The binder covers a patch of β-strands and a neighbouring loop on a DUF2513 domain-containing protein from Lactobacillus. This surface mixes exposed backbone and small glycines with hydrophobic and charged side chains. All structures and outcomes here come from computation, with no affinity measured.

Target sequence: MKLNNDCVRDILLFIEANQISGKALHVDSIMKSLKSTGYKEDEIKYALSKLDETPYVNFDLTEYNGLVLGGISGALTWEGHQFLDNIRNKTTWENVKSNIKEKVGNASITIIAAVAESYIKNKLGLN

Starting binder: MKKLSLDEFKALFDERYAELKATGNYGAESIADLYNALTLQMIDSFQVQSRARRYVVKNVFEKL

Folding the sequences together gives this model.
Amino acid sequence: MKLNNDCVRDILLFIEANQISGKALHVDSIMKSLKSTGYKEDEIKYALSKLDETPYVNFDLTEYNGLVLGGISGALTWEGHQFLDNIRNKTTWENVKSNIKEKVGNASITIIAAVAESYIKNKLGLN
Amino acid sequence: MKKLSLDEFKALFDERYAELKATGNYGAESIADLYNALTLQMIDSFQVQSRARRYVVKNVFEKL
């Protein structure tokens, strides 16, 4: 199944906006919000599973046979905040996605993060 | 409405899971539905609900 990068970004934005320190943010809440935005259940669950493989979010997901069945989210990690900050701006995000599509067609979250960081540094004249 | 403690969650989950098993028609998805429904009634603490998940994983999902 292909990872929907917009879904990944929207999950992170939702967690940032709705997670409260020490409290549980339910996967059901993430599912409801992203479904209302227009993502399909399979897309959201796949994006959650892939984000759980990164160091970006303190997830505690219930998975069985590779399928997310539920769980809770804690806070974004330091790494998660940095990644989200690099892709938060809509124009920046569109440029990062366009660059990846043009040059390689598709990329892992790790490569997207590297491209986003490089794009931001170049825009600020730090390269 | 009273929020479930970890011990109250365990007792209620065990009771509802026994009822679910008695139907003879259950699996990972229906068990997860039960778990998810009960965690929504728990004390709103990441640590407490994470422990509830570990209880269900250890006592149920690892035995499937």

The binder meets the target mainly through its second and third helices and the loop joining them. Each mutant is compared with the parent sequence, the best design up to that point. Substitutions always refer to the binder.

## Mutant 1

F46A/R53N/L64Q is predicted to bind far worse, and no reliable complex emerges. In the parent sequence, Phe46 on helix 3 rests against target Ala24, Asp60 and Ile72 to Gly74, Arg53 forms a salt bridge with target Asp60, and the terminal Leu64 lies on target Tyr64. Removing a ring, a charge and a hydrophobic side chain together leaves the cause unresolved.

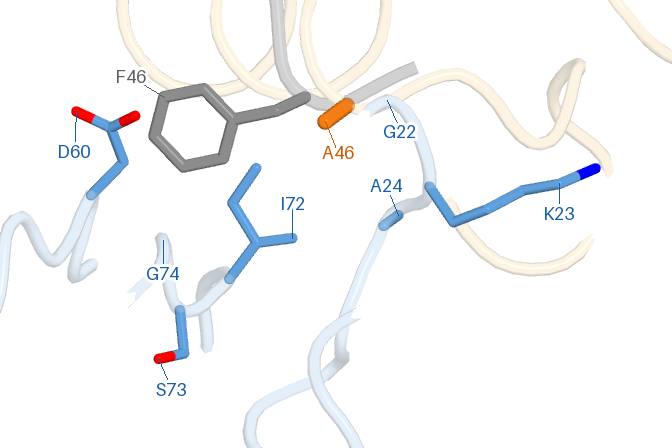
F46A near target Ala24, Asp60 and Ile72, with the old side chain gray, the new one orange and target residues blue. The close-ups each come from a single predicted structure, whose polar contacts are dashed; the text follows the consensus of the predictions, so the two can differ.

## Mutant 2

With N36T/L40Q/L64K, predicted affinity decreases sharply and the binder's placement becomes uncertain. On helix 2, Asn36 hydrogen-bonds to the backbone of target Leu69, and Leu40 contacts target His26. Threonine may be too short for that bond, while lysine puts a charge where Leu64 meets the target's tyrosine.

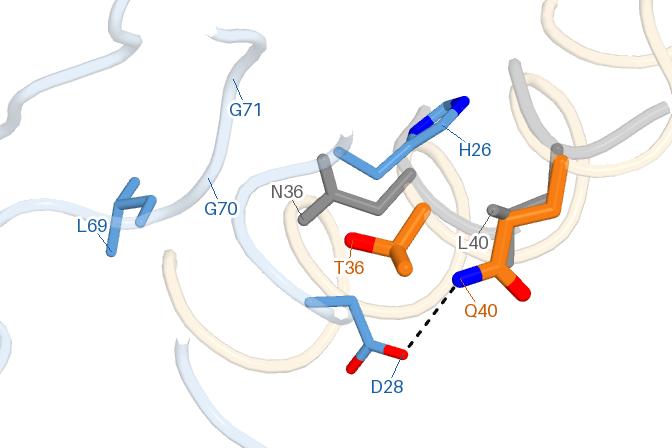
N36T and L40Q near target His26, Asp28 and Leu69.

## Mutant 3

Y35A/N36Y/D44E is predicted to be very damaging, with no dependable pose. Tyr35 only grazes the target, but Asn36 and the loop residue Asp44 bond to the backbone of target Leu69 and Ala24, respectively. Such bonds need precise reach, which larger side chains may upset.

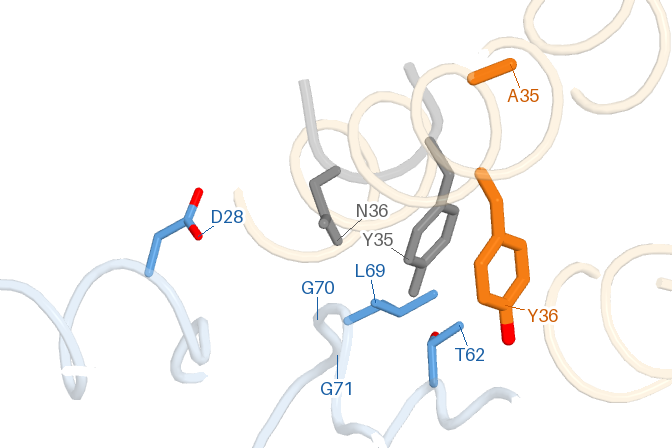
N36Y and Y35A, laid onto the parent's pose, near target Thr62, Leu69 and Gly71.

## Mutant 4

For N36V/D44Y, predicted affinity is much lower, and the docking is again unresolved. The same two backbone-binding residues change, this time with Tyr35 intact. Valine has no side-chain hydrogen-bonding group, and tyrosine removes the negative charge beside target Lys23. Either could matter.

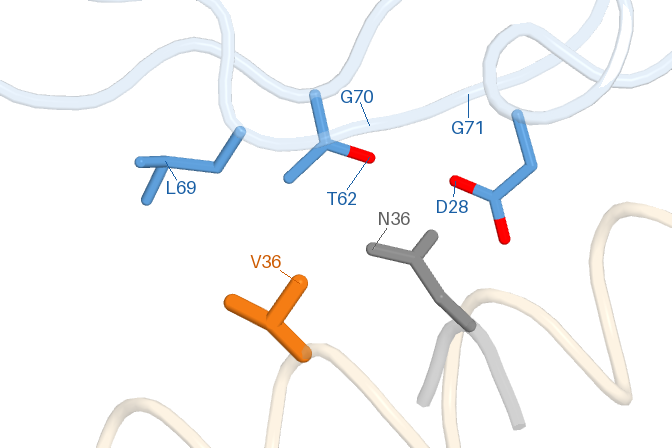
N36V, laid onto the parent's pose, near target Leu69, Gly70 and Gly71.

## Mutant 5

A28P/L40Q is predicted to bind better and becomes the parent sequence. Both helix 2 positions keep their partners: Pro28 sits against target Tyr64, and Gln40 against target His26. Proline often stacks well on aromatic rings, and glutamine may suit the polar surroundings of the histidine, though their contributions cannot be separated. L40Q alone now seems an unlikely explanation for mutant 2.

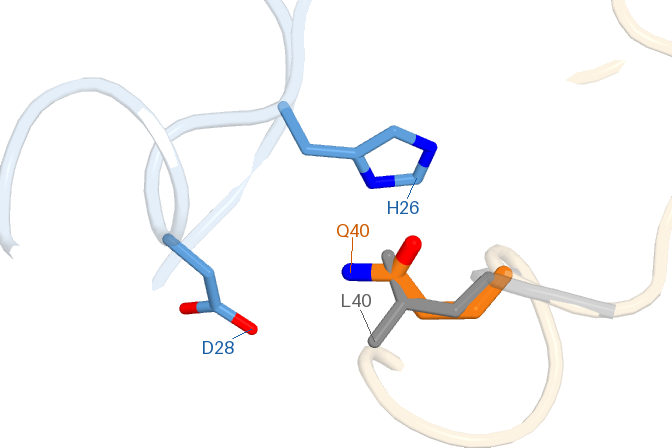
L40Q beside target His26 and Asp28.

## Mutant 6

A32G/Q40P lowers predicted affinity greatly and yields no trustworthy complex. Glycine gives up the methyl group that Ala32 sets against target Leu69. Proline replaces the contact with target His26 and, lacking a backbone NH, probably distorts this later part of helix 2.

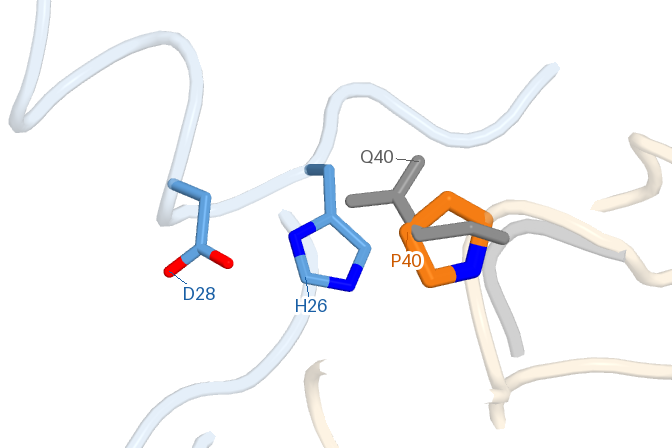
Q40P beside target His26 and Asp28.

## Mutant 7

S45G/L64H is predicted to bind much worse, without a settled pose. Ser45 only brushes target Gly22 and Ala24, but glycine could loosen the loop between Asp44 and Phe46. Histidine may also be a poorer partner than leucine for target Tyr64.

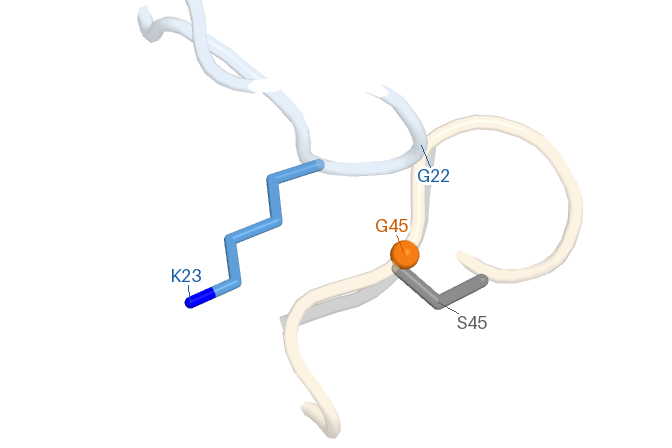
S45G near target Gly22 and Lys23.

## Mutant 8

Predicted affinity decreases with E29V/S45A. Both positions remain marginal, 29 near target Leu69 and 45 near the target's loop. Nearby, Asp44 trades its side-chain bond to target Ala24 for a backbone-to-backbone bond and gains a salt bridge with target Lys23, while Phe46 loses touch with target Asp60. These mixed shifts do not clearly explain the decline.

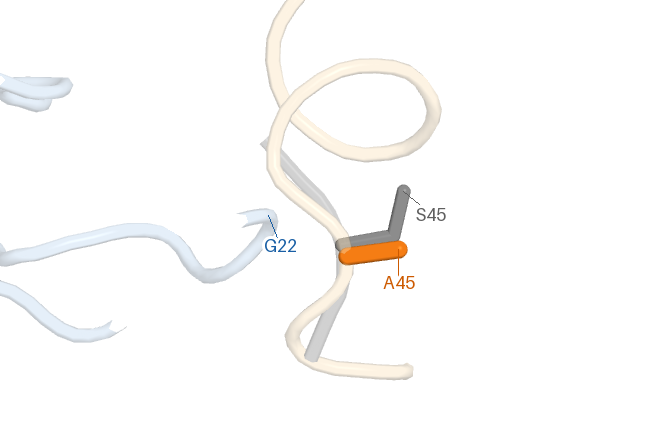
S45A near target Gly22.

## Mutant 9

P28M/Q49H is predicted to be strongly damaging, leaving the binding mode unclear. Flexible methionine replaces the rigid proline on target Tyr64. On helix 3, histidine may be unable to reproduce the hydrogen bond from Gln49 to target His26.

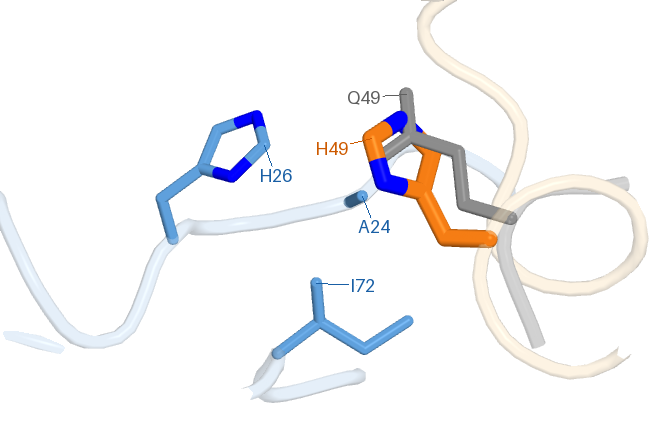
Q49H near target Ala24, His26 and Ile72.

## Mutant 10

With P28A/Q49Y, predicted affinity is far lower and no convincing pose forms. Ala28 contacts target Tyr64 in the starting design, so suspicion falls more on Tyr49. As in mutant 9, a ring may fit poorly beside target His26 and Ile72.

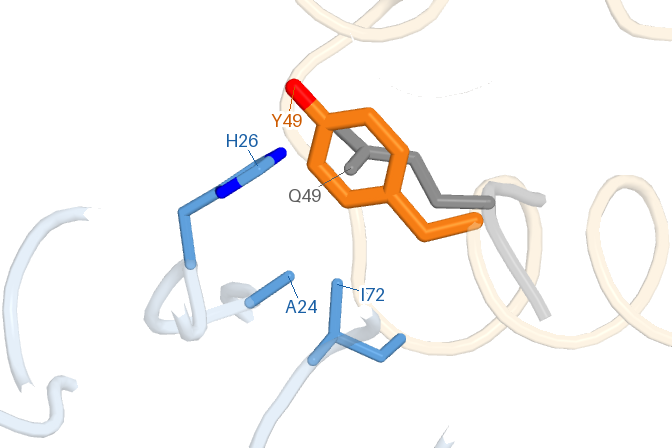
Q49Y near target Ala24, His26 and Ile72.

## Mutant 11

N25D/A32G/Q49I increases predicted affinity, and all three substitutions carry forward. Loop position 25 has no lasting target contact before or after, and Gly32 loses the contact with target Leu69. Ile49 exchanges the hydrogen bond to target His26 for packing against target Ile72. That hydrophobic pairing is a plausible source of the gain, although it is not tested alone. Glycine's acceptance here also points to proline as the problem in mutant 6.

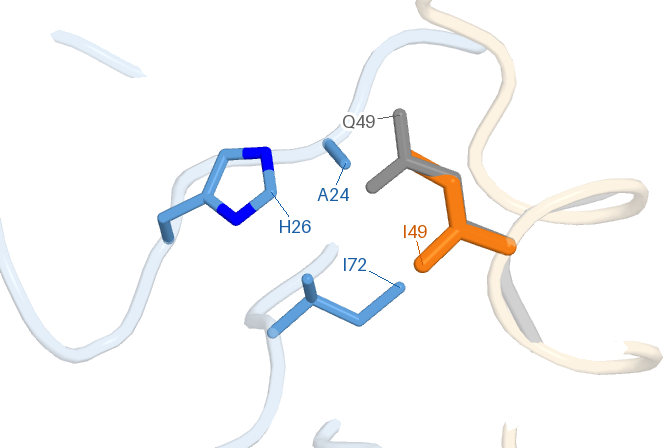
Q49I near target Ala24, His26 and Ile72.

## Mutant 12

P28F/D44S/F46Y is predicted to bind far worse, and its position on the target is undefined. Phenylalanine adds bulk against target Tyr64, serine removes the charge next to target Lys23, and Tyr46 adds a hydroxyl to the ring lying on target Ile72 to Gly74. Any of these could contribute.

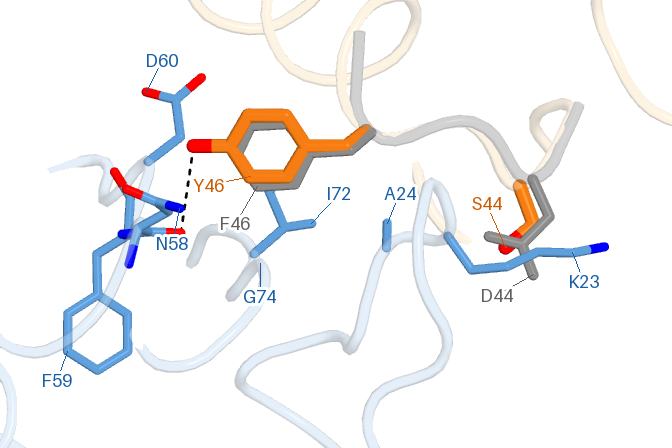
F46Y and D44S near target Lys23, Ala24, Asn58 and Ile72.

## Mutant 13

T39R/S50A is predicted to be tolerated, with affinity about unchanged, so the parent sequence stays. Thr39 on helix 2 scarcely reaches target His26, whereas Arg39 hydrogen-bonds to it, contacts target Gly71 and forms a salt bridge with target Asp28. Meanwhile, Ala50 cannot make serine's bond to target Asp60, and Asn36 loses one to the backbone of target Gly71. Gains and losses may cancel.

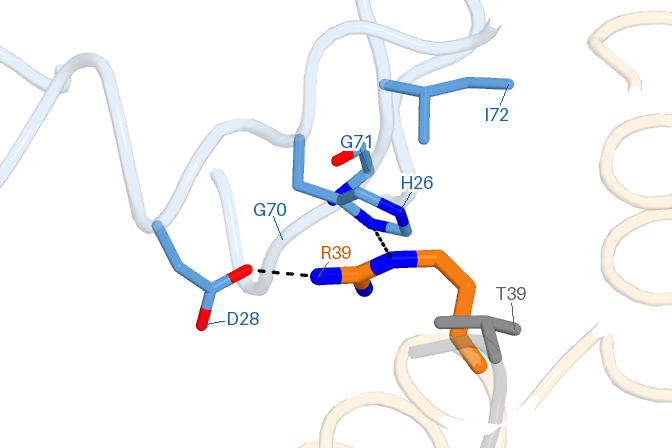
T39R near target His26, Asp28 and Gly71.

## Mutant 14

For F46Y/R53K, predicted affinity is lower. Tyr46 keeps the backbone bond to target Gly22 and most of its packing, leaving target Asp60 and adding a hydrogen bond to the backbone of target Asn58. Lys53 retains the salt bridge with target Asp60 and bonds to the backbone of target Leu61, but no longer rests on target Thr62. The extra bonds perhaps fail to repay the lost packing and the cost of burying a hydroxyl.

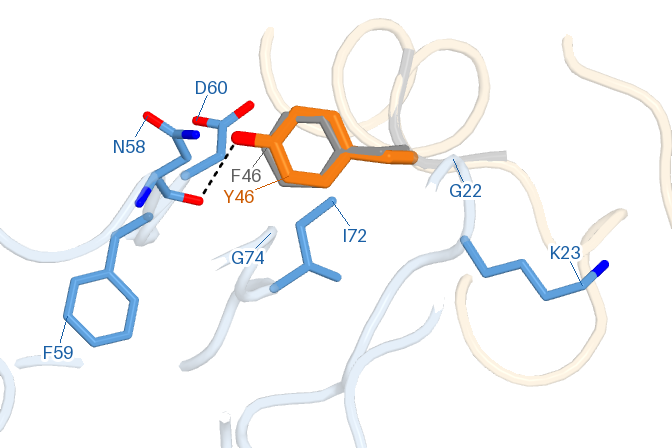
F46Y near target Gly22, Asn58, Asp60 and Ile72.

## Mutant 15

Y35T/R53Y brings a large decrease in predicted affinity, with no credible docking. Tyr53 cannot replace arginine's salt bridge with target Asp60. Position 35 hardly contacts the target, but β-branched threonine could weaken helix 2.

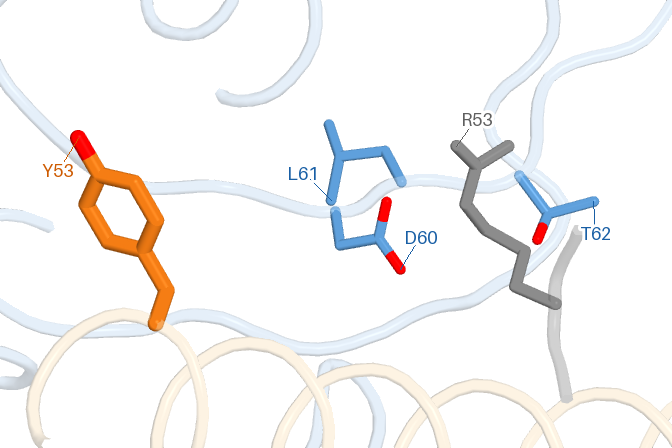
R53Y, laid onto the parent's pose, near target Asp60, Leu61 and Thr62.

## Mutant 16

Y35L/Q47E/F61I is predicted to bind far better and becomes the parent sequence. Leu35 only skims target Thr62, and position 47 stays out of steady contact. Phe61 on helix 3 presses on target Thr62, Tyr64 and Leu69, which Ile61 touches only lightly.

Elsewhere, Pro28 gains contact with target Leu69, and Arg53 shifts from packing on target Asp60 to contacting target Gly71 and hydrogen-bonding to target Thr62. Phe46 also leaves target Asp60, and Asn36 loses its bond to target Gly71. Replacing two rings with smaller aliphatic side chains may let the helices settle more comfortably, but no single substitution can be credited.

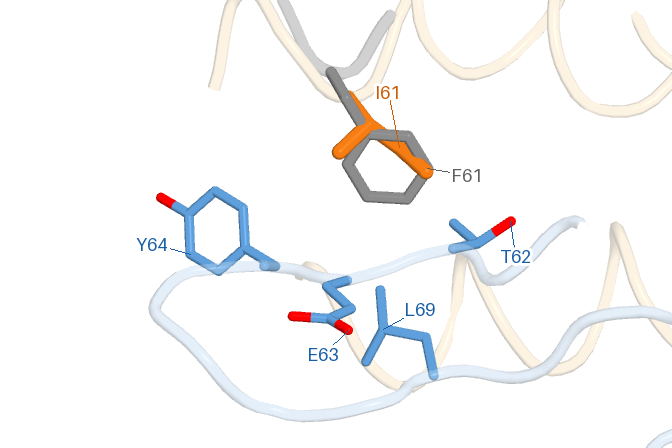
F61I near target Thr62, Glu63, Tyr64 and Leu69.

## Mutant 17

With N36Y/F46W/V57H, predicted affinity is much lower. Tyr36 abandons the backbone bond to target Leu69 and lies against target His26 and Asp28, apparently displacing Gln40, which loses both partners. Trp46 keeps the bond to target Gly22 but swaps contact with target Ser73 for Ala24. His57 loses valine's faint contact with target Thr62. The disrupted polar contacts of helix 2 are a likely contributor.

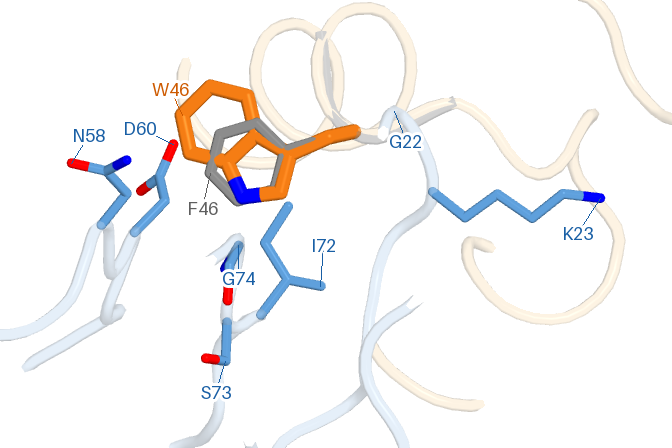
F46W near target Gly22, Ile72, Ser73 and Gly74.

## What the target wants

The best design overall is mutant 16, predicted to bind far better than the start and with a confidently modelled interface. It carries N25D/A28P/A32G/Y35L/L40Q/Q47E/Q49I/F61I.

Final binder: MKKLSLDEFKALFDERYAELKATGDYGPESIGDLLNALTQQMIDSFEVISRARRYVVKNVIEKL

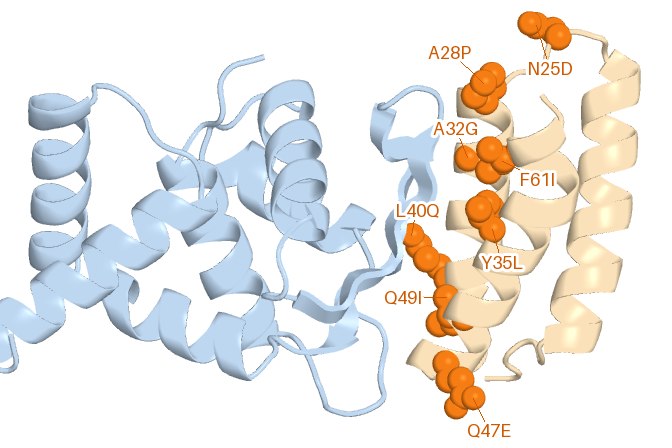
The final complex, with the target pale blue, the binder pale orange and side chains that differ from the start as orange spheres.

The predictions favor two hydrophobic contact regions. In one, binder Phe46 covers target Ile72 to Gly74 while its backbone bonds to target Gly22, and the aliphatic Ile49 meets target His26 and Ile72. In the other, binder Pro28 and Leu64 lie against target Tyr64, with the proline also reaching target Leu69.

Around these, the models favor polar side chains of the right length. Binder Asn36 and Asp44 bond to the backbone of target Leu69 and Ala24, and Gln40 bonds to target Asp28. Binder Ser50 and Arg54 engage target Asp60, while Arg53 bonds to target Thr62. At binder positions 35 and 61, the best design has aliphatic residues in place of rings.

The predictions argue against rings at 49, a larger ring at 46, proline at 40, and replacing Asn36, Asp44, Arg53 or Leu64, though all this evidence comes from combined substitutions. On this surface, overall fit appears to matter more to predicted affinity than added hydrogen bonds.